Substitutions in a minibinder against dihydroneopterin aldolase

The target was dihydroneopterin aldolase from Betaproteobacteria.

Target sequence: MSFEFIPRRQKAPPLDIIFIKGLKCETTLGVYDWERVSLRPVLLDLEIGSASNESFEHDSAKGLMNYDSISKRLTAALTTLHYKTVERLAEHVAQIVLDEFHAPYVKVTVGKPAAVKNAAMVGVTIERRVP

Starting binder sequence: DEEDEEEYERLMEEFDAALEKVQAAGGGKLVESAKKQLEFLKKVKTMREKRDLLEMMLESFEGEFRFYLKYDLQNQ

Predicted complex (target, then binder):
Amino acid sequence: MSFEFIPRRQKAPPLDIIFIKGLKCETTLGVYDWERVSLRPVLLDLEIGSASNESFEHDSAKGLMNYDSISKRLTAALTTLHYKTVERLAEHVAQIVLDEFHAPYVKVTVGKPAAVKNAAMVGVTIERRVP
Amino acid sequence: DEEDEEEYERLMEEFDAALEKVQAAGGGKLVESAKKQLEFLKKVKTMREKRDLLEMMLESFEGEFRFYLKYDLQNQ
Repeated sequence: MSFEFIPRRQKAPPLDIIFIKGLKCETTLGVYDWERVSLRPVLLDLEIGSASNESFEHDSAKGLMNYDSISKRLTAALTTLHYKTVERLAEHVAQIVLDEFHAPYVKVTVGKPAAVKNAAMVGVTIERRVP
Repeated sequence: DEEDEEEYERLMEEFDAALEKVQAAGGGKLVESAKKQLEFLKKVKTMREKRDLLEMMLESFEGEFRFYLKYDLQNQ
């Protein structure tokens, strides 16, 4: 017998997180037209949930979330993108990780270096999960 | 107006010097990008707008070059 109220959210199983920090990419990004005529550097940080713990329980590549493949895919994708805002770019990055790499969770930070006077970097961090 | 023109010319000279420095340092790709961006100067009407836009472009160019140098050192 349970006296539980309907929870506001379902308890998710724990996820192990792999990460990529400081992935240097080039993309077309900016709200000004003159910014969008060329590629500019951005930094990506990713925290990616793992759906399998095989590589954590056994010393093998079996079930490993392949951060090399993710890095290569994102680097290539960003050279074709032309967003005005870091928010929309971050959404696109998150969706690639969730859809193409079947990750249950991703946290994406997009950094735009030298975009604001006296700030080394500005950007956005988003978290996304598969429903 | 006349002050804006003098400042525009000073900024342009500074930008040209920065382009040469970055080119010599192996940043030709960044130089080519900046040259494309500079073409937008002819799309604004007043000298004040040109001066303001040029200052913004120079700050962006120098910032991107500093980021390039920092990242290359970290990757070596």

All structures here were computed rather than measured, so every effect on binding is a prediction.

Round 1 made the substitutions F40H and F67I in the starting binder, the first parent sequence, and predicted affinity was far lower. F40, on the binder's second helix, had rested against target D33, W34 and V37, while F67, on the third helix, had covered target K24, P41, L43, P113 and M121. The variant could not be placed reliably on the target. Two largely nonpolar patches had been disturbed at once, so neither substitution could be blamed alone.

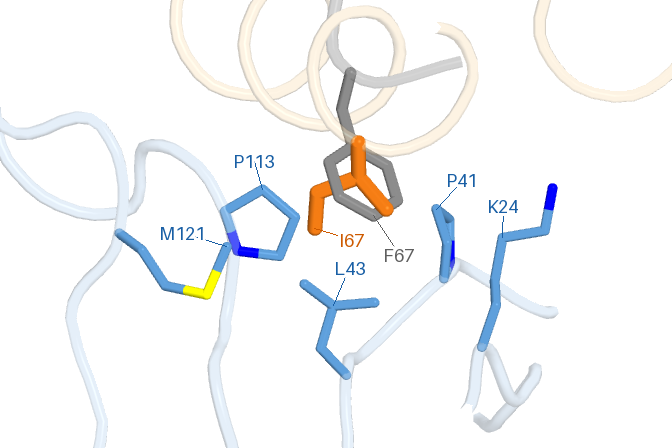
Binder F67I beside target K24, P41, L43, P113 and M121, with the old side chain in gray, the new one in orange and target residues in blue. The close-ups each come from a single predicted structure, whose polar contacts are dashed; the description keeps to bonds found in a majority of the models.

Round 2 paired F40N with M56F. The predicted effect was strongly negative. In the parent sequence, M56 on the third helix lay against target Y32 and W34, sharing the tryptophan with binder F40. No trustworthy bound arrangement emerged for the variant. A small polar asparagine may have covered the tryptophan poorly, or a rigid phenyl ring may not have fitted where flexible methionine did.

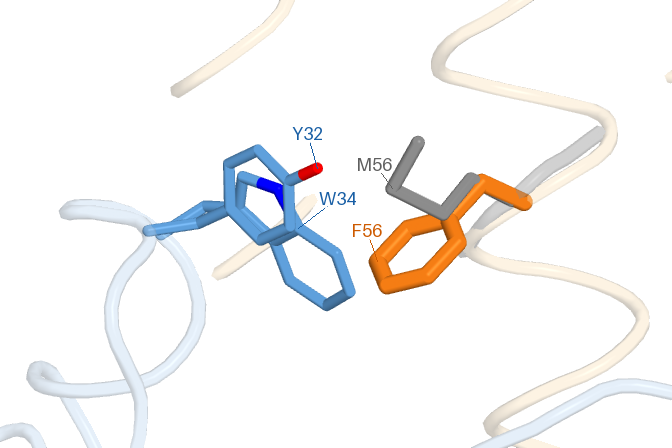
Binder M56F with target Y32 and W34, the variant overlaid on the pose of the parent sequence.

In round 3, M57V and Y71L together were predicted to be very harmful. Binder M57 had touched target W34, and binder Y71 had hydrogen bonded to the backbone of target G22 and K24 while leaning on K24 and L43. Leucine has no hydroxyl for such bonds, which offered one explanation, but the modelled complex was too uncertain to show what either new residue did.

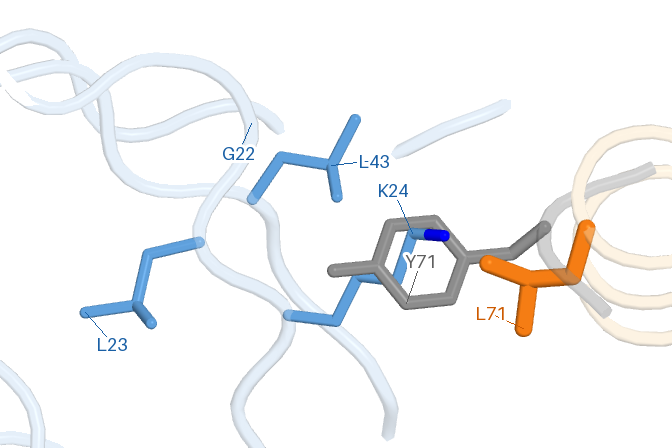
Binder Y71L near target G22, L23, K24 and L43.

Round 4 combined L53K with F67I, and the modelled interaction got much weaker. Binder L53, on the third helix, had been one of the nonpolar side chains around target W34. Lysine brought a charge to that group, while isoleucine removed the binder's ring from the patch around target P41 and L43. The variant had no dependable pose. F67I was common to this round and round 1, making it a suspect, though it had not been isolated.

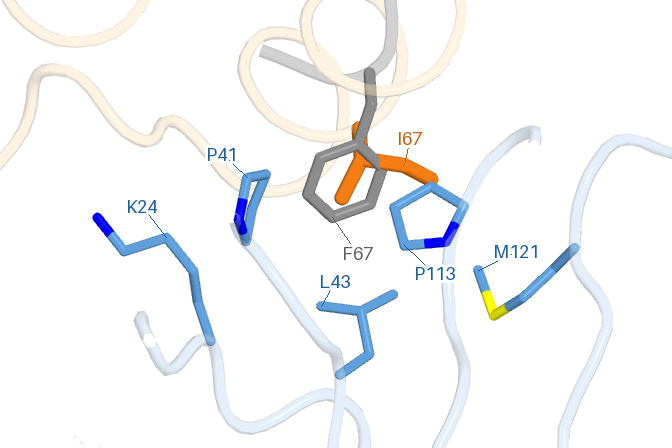
Binder F67I among target K24, P41, L43, P113 and M121.

Round 5 tried K29R with E64W, a pair that was far inferior by the score. Both original residues had formed salt bridges, binder K29 with target E26 and binder E64 with target R40, and E64 had also touched target P41. The prediction left the variant's position unresolved. Since arginine preserves lysine's charge, the bulky tryptophan seemed the likelier cause, on chemical grounds alone.

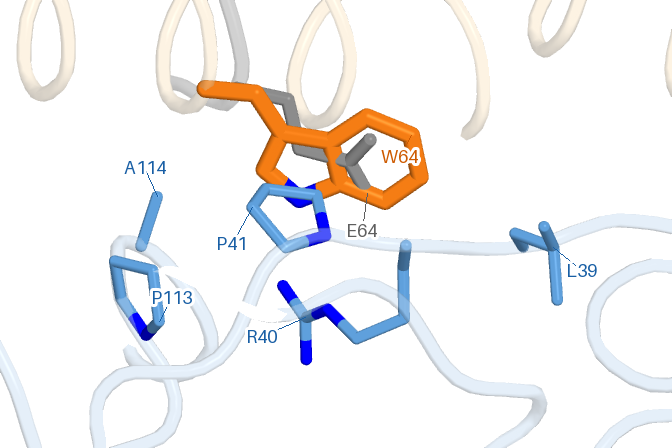
Binder E64W with target L39, R40, P41, P113 and A114.

Round 6 made F67V alone, and predicted affinity fell. Valine still reached target L43 and P113, but lost the contacts that phenylalanine had made with K24, P41 and M121. Nonpolar character was apparently not enough at this binder position: a short, branched side chain could not span the surface that the flat ring had covered.

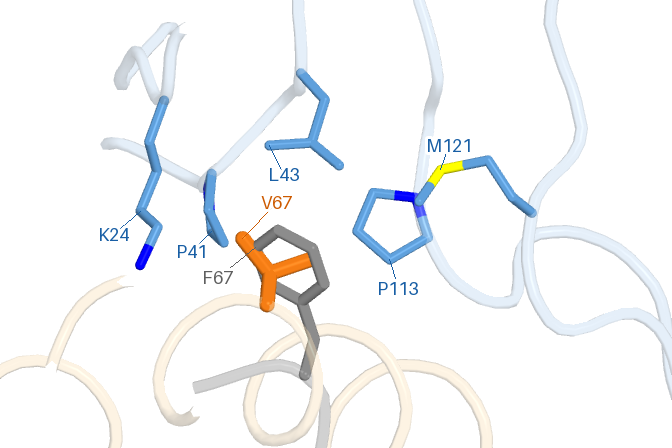
Binder F67V facing target K24, P41, L43, P113 and M121.

Round 7 introduced F40V and E59K, which together were predicted to be harmless but no help. Binder V40 met target D33, W34 and V37, just as phenylalanine had. The charge reversal at binder position 59 removed the salt bridge to target K117, leaving the lysine only grazing target A114, and binder L53 and M56 lost contact with target W34. The result suggested that neither the ring at 40 nor that salt bridge was essential, although opposing effects could have cancelled. The parent sequence stayed as it was.

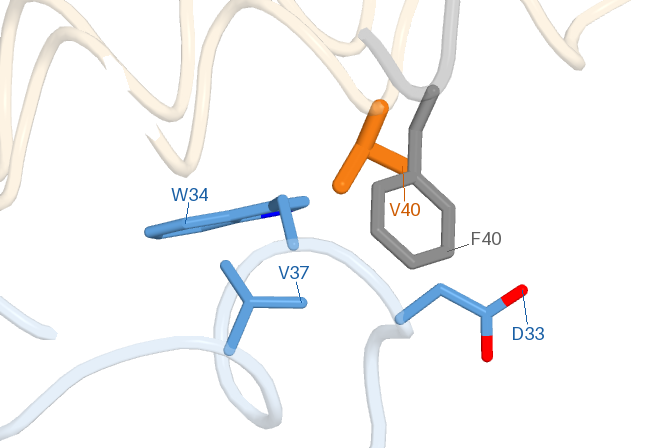
Binder F40V against target D33, W34 and V37.

The substitution in round 8 was K36G, and its predicted effect was negative. Binder K36, on the second helix, had only brushed target V37, and glycine made no lasting contact. Elsewhere, binder S33 and S60 gained hydrogen bonds to target S38 and R40 respectively, while binder M56 came away from target W34. Glycine tends to destabilize helices, which may have mattered more than the small direct contact.

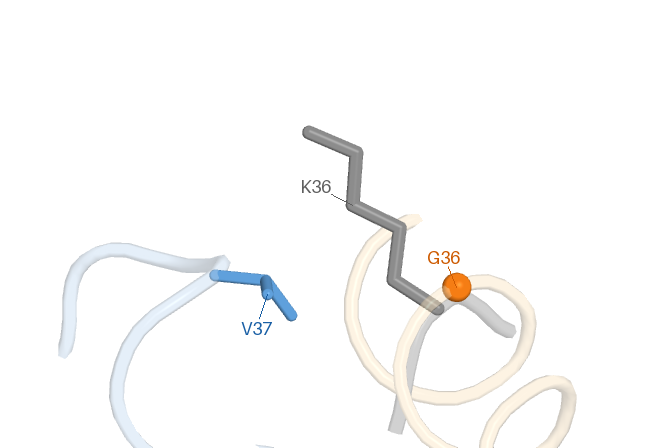
Binder K36G next to target V37.

With K29W and E64A in round 9, the modelled interaction got weaker. Binder W29 spread across target E26, L39, R40 and P41, and A64 still touched target P41, but the salt bridges at both positions were gone. Binder S33 gained a hydrogen bond to the backbone of target L39, and binder D72 paired with target K24. The added contacts apparently did not repay what was lost, though the cost could not be divided between the substitutions.

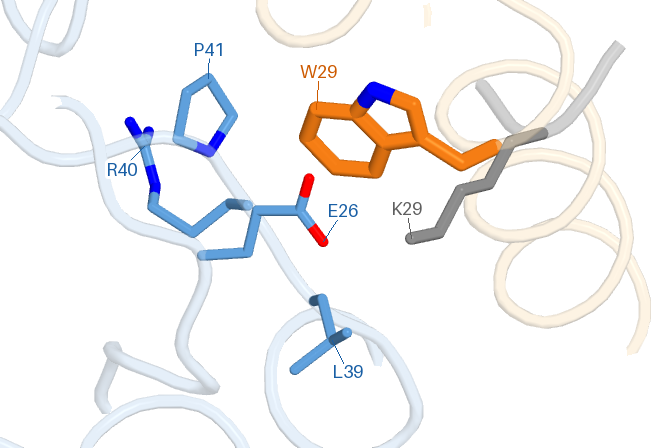
Binder K29W alongside target E26, L39, R40 and P41.

Round 10 tested K36L with E59D and left predicted affinity about the same. Binder L36 skimmed target V37 as lysine had, and D59 kept the salt bridge to target K117 despite being shorter than glutamate. Leucine, unlike glycine, sits comfortably in a helix, which fitted the reading of round 8. The starting binder remained the parent sequence.

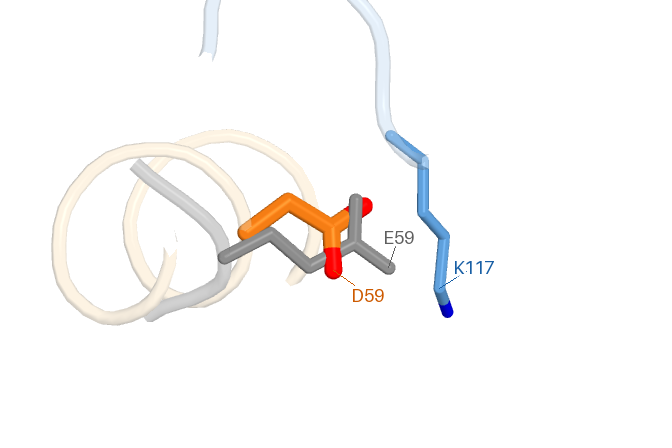
Binder E59D opposite target K117.

Round 11 made the single substitution E64R, and predicted affinity was higher. Arginine kept the contact with target P41 but gave up the salt bridge to target R40, while binder S33 gained a hydrogen bond to target S38. The contacts did not fully explain why a positive charge was favored near a target arginine. A small shift that seated the second helix better was one possibility. E64R was carried into the parent sequence.

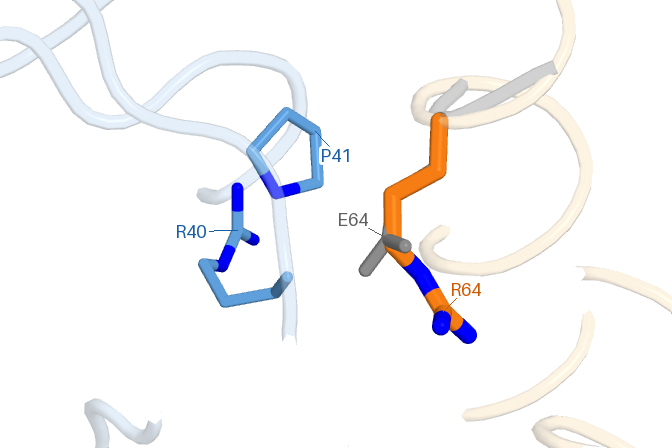
Binder E64R beside target R40 and P41.

In round 12, M56K was predicted to be harmful. Methionine had lain against target Y32 and W34, whereas lysine made only glancing contact with either. The two side chains are similar in length, but methionine's uncharged thioether suits aromatic surfaces, and the charged tip of lysine probably preferred the solvent.

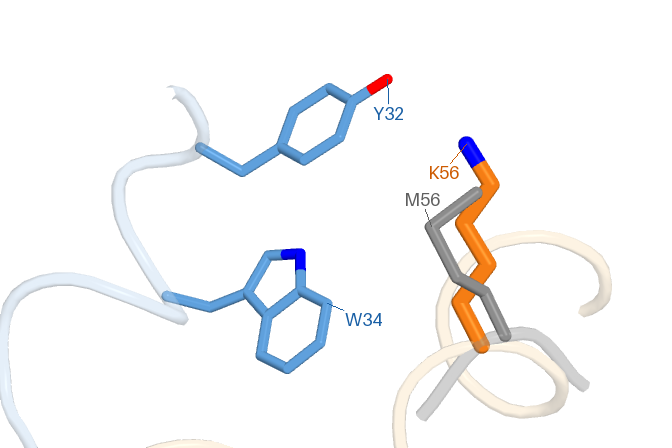
Binder M56K near target Y32 and W34.

Round 13 combined M56Q and G63A, and the variant was far inferior by the score. Binder Q56 kept contact with target W34 but not Y32. A63, on the third helix, pressed against target A114, which glycine had scarcely reached. Binder R64 gained contact with target R40 and a hydrogen bond to the backbone of target L39, while binder Y68 lost both its hydrogen bond to target E26 and its contact with target P41. The third helix seemed to have shifted, and either substitution could have been responsible.

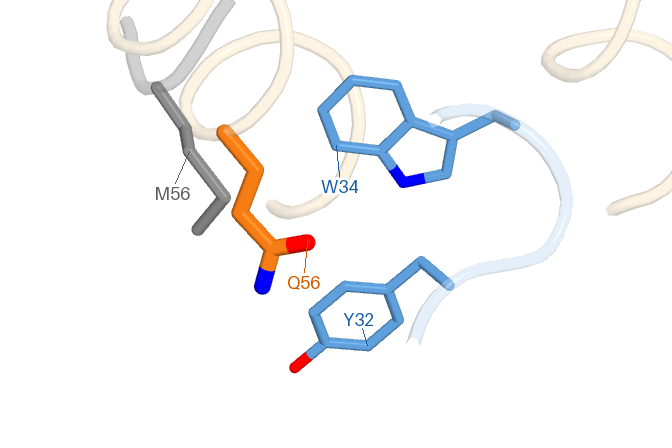
Binder M56Q with target Y32 and W34.

Round 14 brought in M57V and Q74P, with a positive predicted effect. Binder V57 touched target W34 as methionine had, and position 74, in the loop after the third helix, had no persistent target contact before or after. The contacts therefore did not explain the gain. Both new residues are less flexible than the old ones, which may have helped, but neither was tested alone. Both joined the parent sequence, and the tolerance of V57 pointed to Y71L as the likelier problem in round 3.

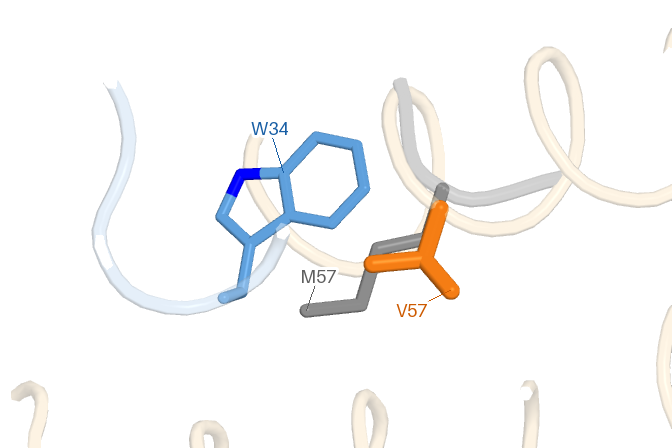
Binder M57V against target W34.

In round 15, K36L and F40V made the modelled interaction stronger. Binder K36 had been lightly touching target V37 and S38, and L36 grazed only V37. V40 retained the contacts with target D33, W34 and V37. Around them, binder L41 came onto target W34, and binder L53 moved from W34 to target Y32. The smaller valine may have let its neighbors settle around the two aromatic rings. Each substitution had earlier appeared in a neutral pair, so the benefit could have depended on their combination or on the updated parent sequence. Both were kept.

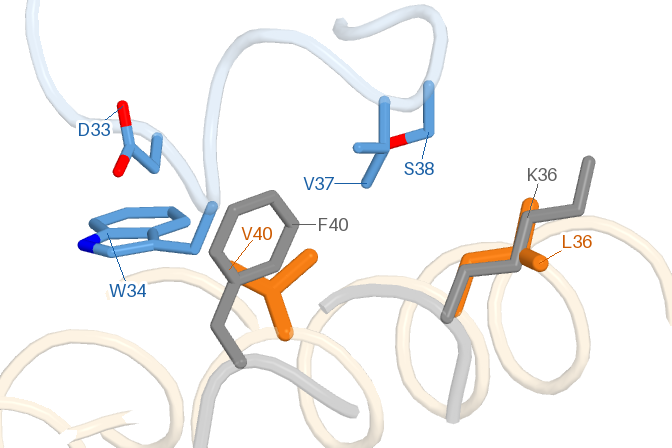
Binder F40V and K36L with target D33, W34, V37 and S38.

Round 16 tested F67M, and predicted affinity was much lower. Methionine reached the same target residues as phenylalanine did in this parent sequence, namely P41, L43 and P113. However, neighboring binder Y68 lost its hydrogen bond to target E26 and its contact with target P41. Taken with F67V, this suggested that the rigid aromatic ring provided a fit that other nonpolar side chains did not reproduce.

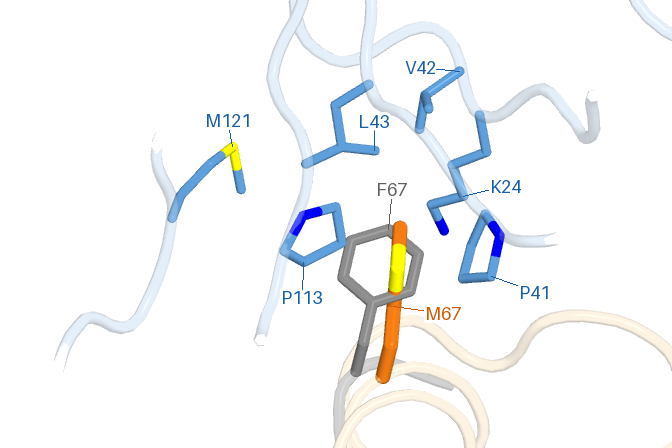
Binder F67M amid target K24, P41, V42, L43, P113 and M121.

Round 17 applied M56K to the current parent sequence, and the predicted effect was negative. Lysine rested on target Y32 but lacked methionine's contact with target W34, and binder L41 also lost its hold on that tryptophan. With the same outcome in two backgrounds, a charged residue appeared poorly suited to this place beside the aromatic pair.

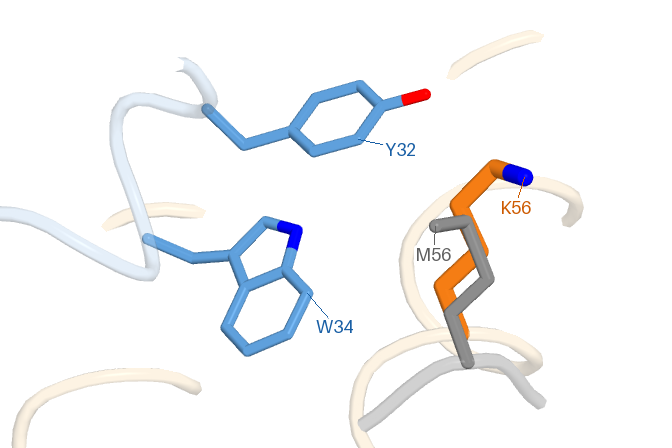
Binder M56K beside target Y32 and W34.

Round 18 made G63A on its own. The modelled interaction got far weaker. Alanine sat against target A114, where glycine had made only marginal contact, and no other contacts changed. Alanine normally stabilizes a helix better than glycine, so the likely difficulty was space: the third helix may pass too close to the target to accommodate even a methyl group. G63A could thus have accounted for much of the loss in round 13, and it was not kept.

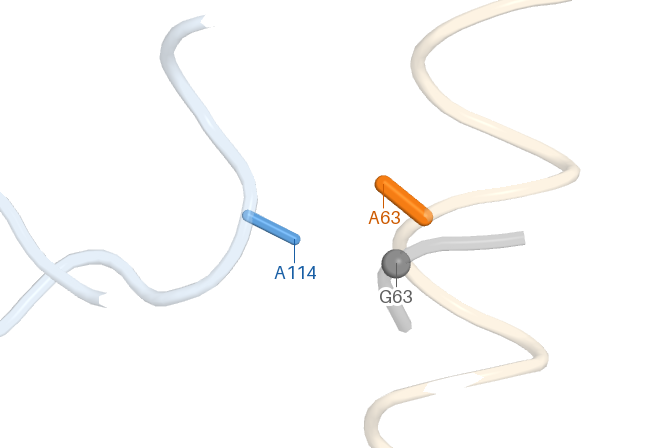
Binder G63A next to target A114.

The best design overall came from round 15 and carried K36L, F40V, M57V, E64R and Q74P. Its interface was modelled with confidence, and its predicted affinity was far higher than that of the starting binder.

Final binder sequence: DEEDEEEYERLMEEFDAALEKVQAAGGGKLVESAKLQLEVLKKVKTMREKRDLLEMVLESFEGRFRFYLKYDLPNQ

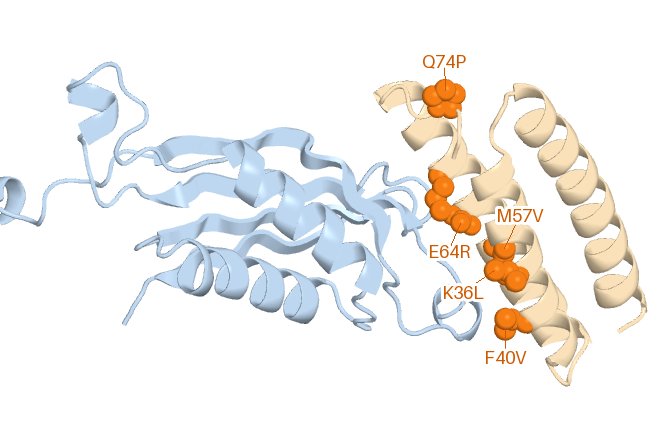
The whole final complex, with the target in pale blue, the binder in pale orange and the side chains that differ from the start as orange spheres.

The predictions favored a binder that surrounded target Y32 and W34 with uncharged, mostly aliphatic side chains. Binder V40, L41, L53, M56 and V57 filled that role, assisted by Q37 and S60, while S33 and Q37 hydrogen bonded to target S38. Valine was large enough at binder positions 40 and 57, and methionine was preferred at 56. On the patch formed by target P41, L43 and P113, the predictions favored phenylalanine at binder position 67, with binder Y68 bonding to target E26 and Y71 to target K24. They also favored glycine at binder position 63, facing target A114, and arginine over glutamate at 64. Individual salt bridges were a poor guide, since the one to target R40 was lost in an improvement and the one to target K117 in a neutral pair.

The clearest binder changes to avoid, according to the predictions, were replacing the ring at 67, adding bulk at 63, and placing lysine at 56 or glycine at 36. Polar residues at 40, lysine at 53, tryptophan at 29 or 64 and leucine at 71 also appeared in disfavored variants, but only alongside other substitutions, so the case against them was less certain.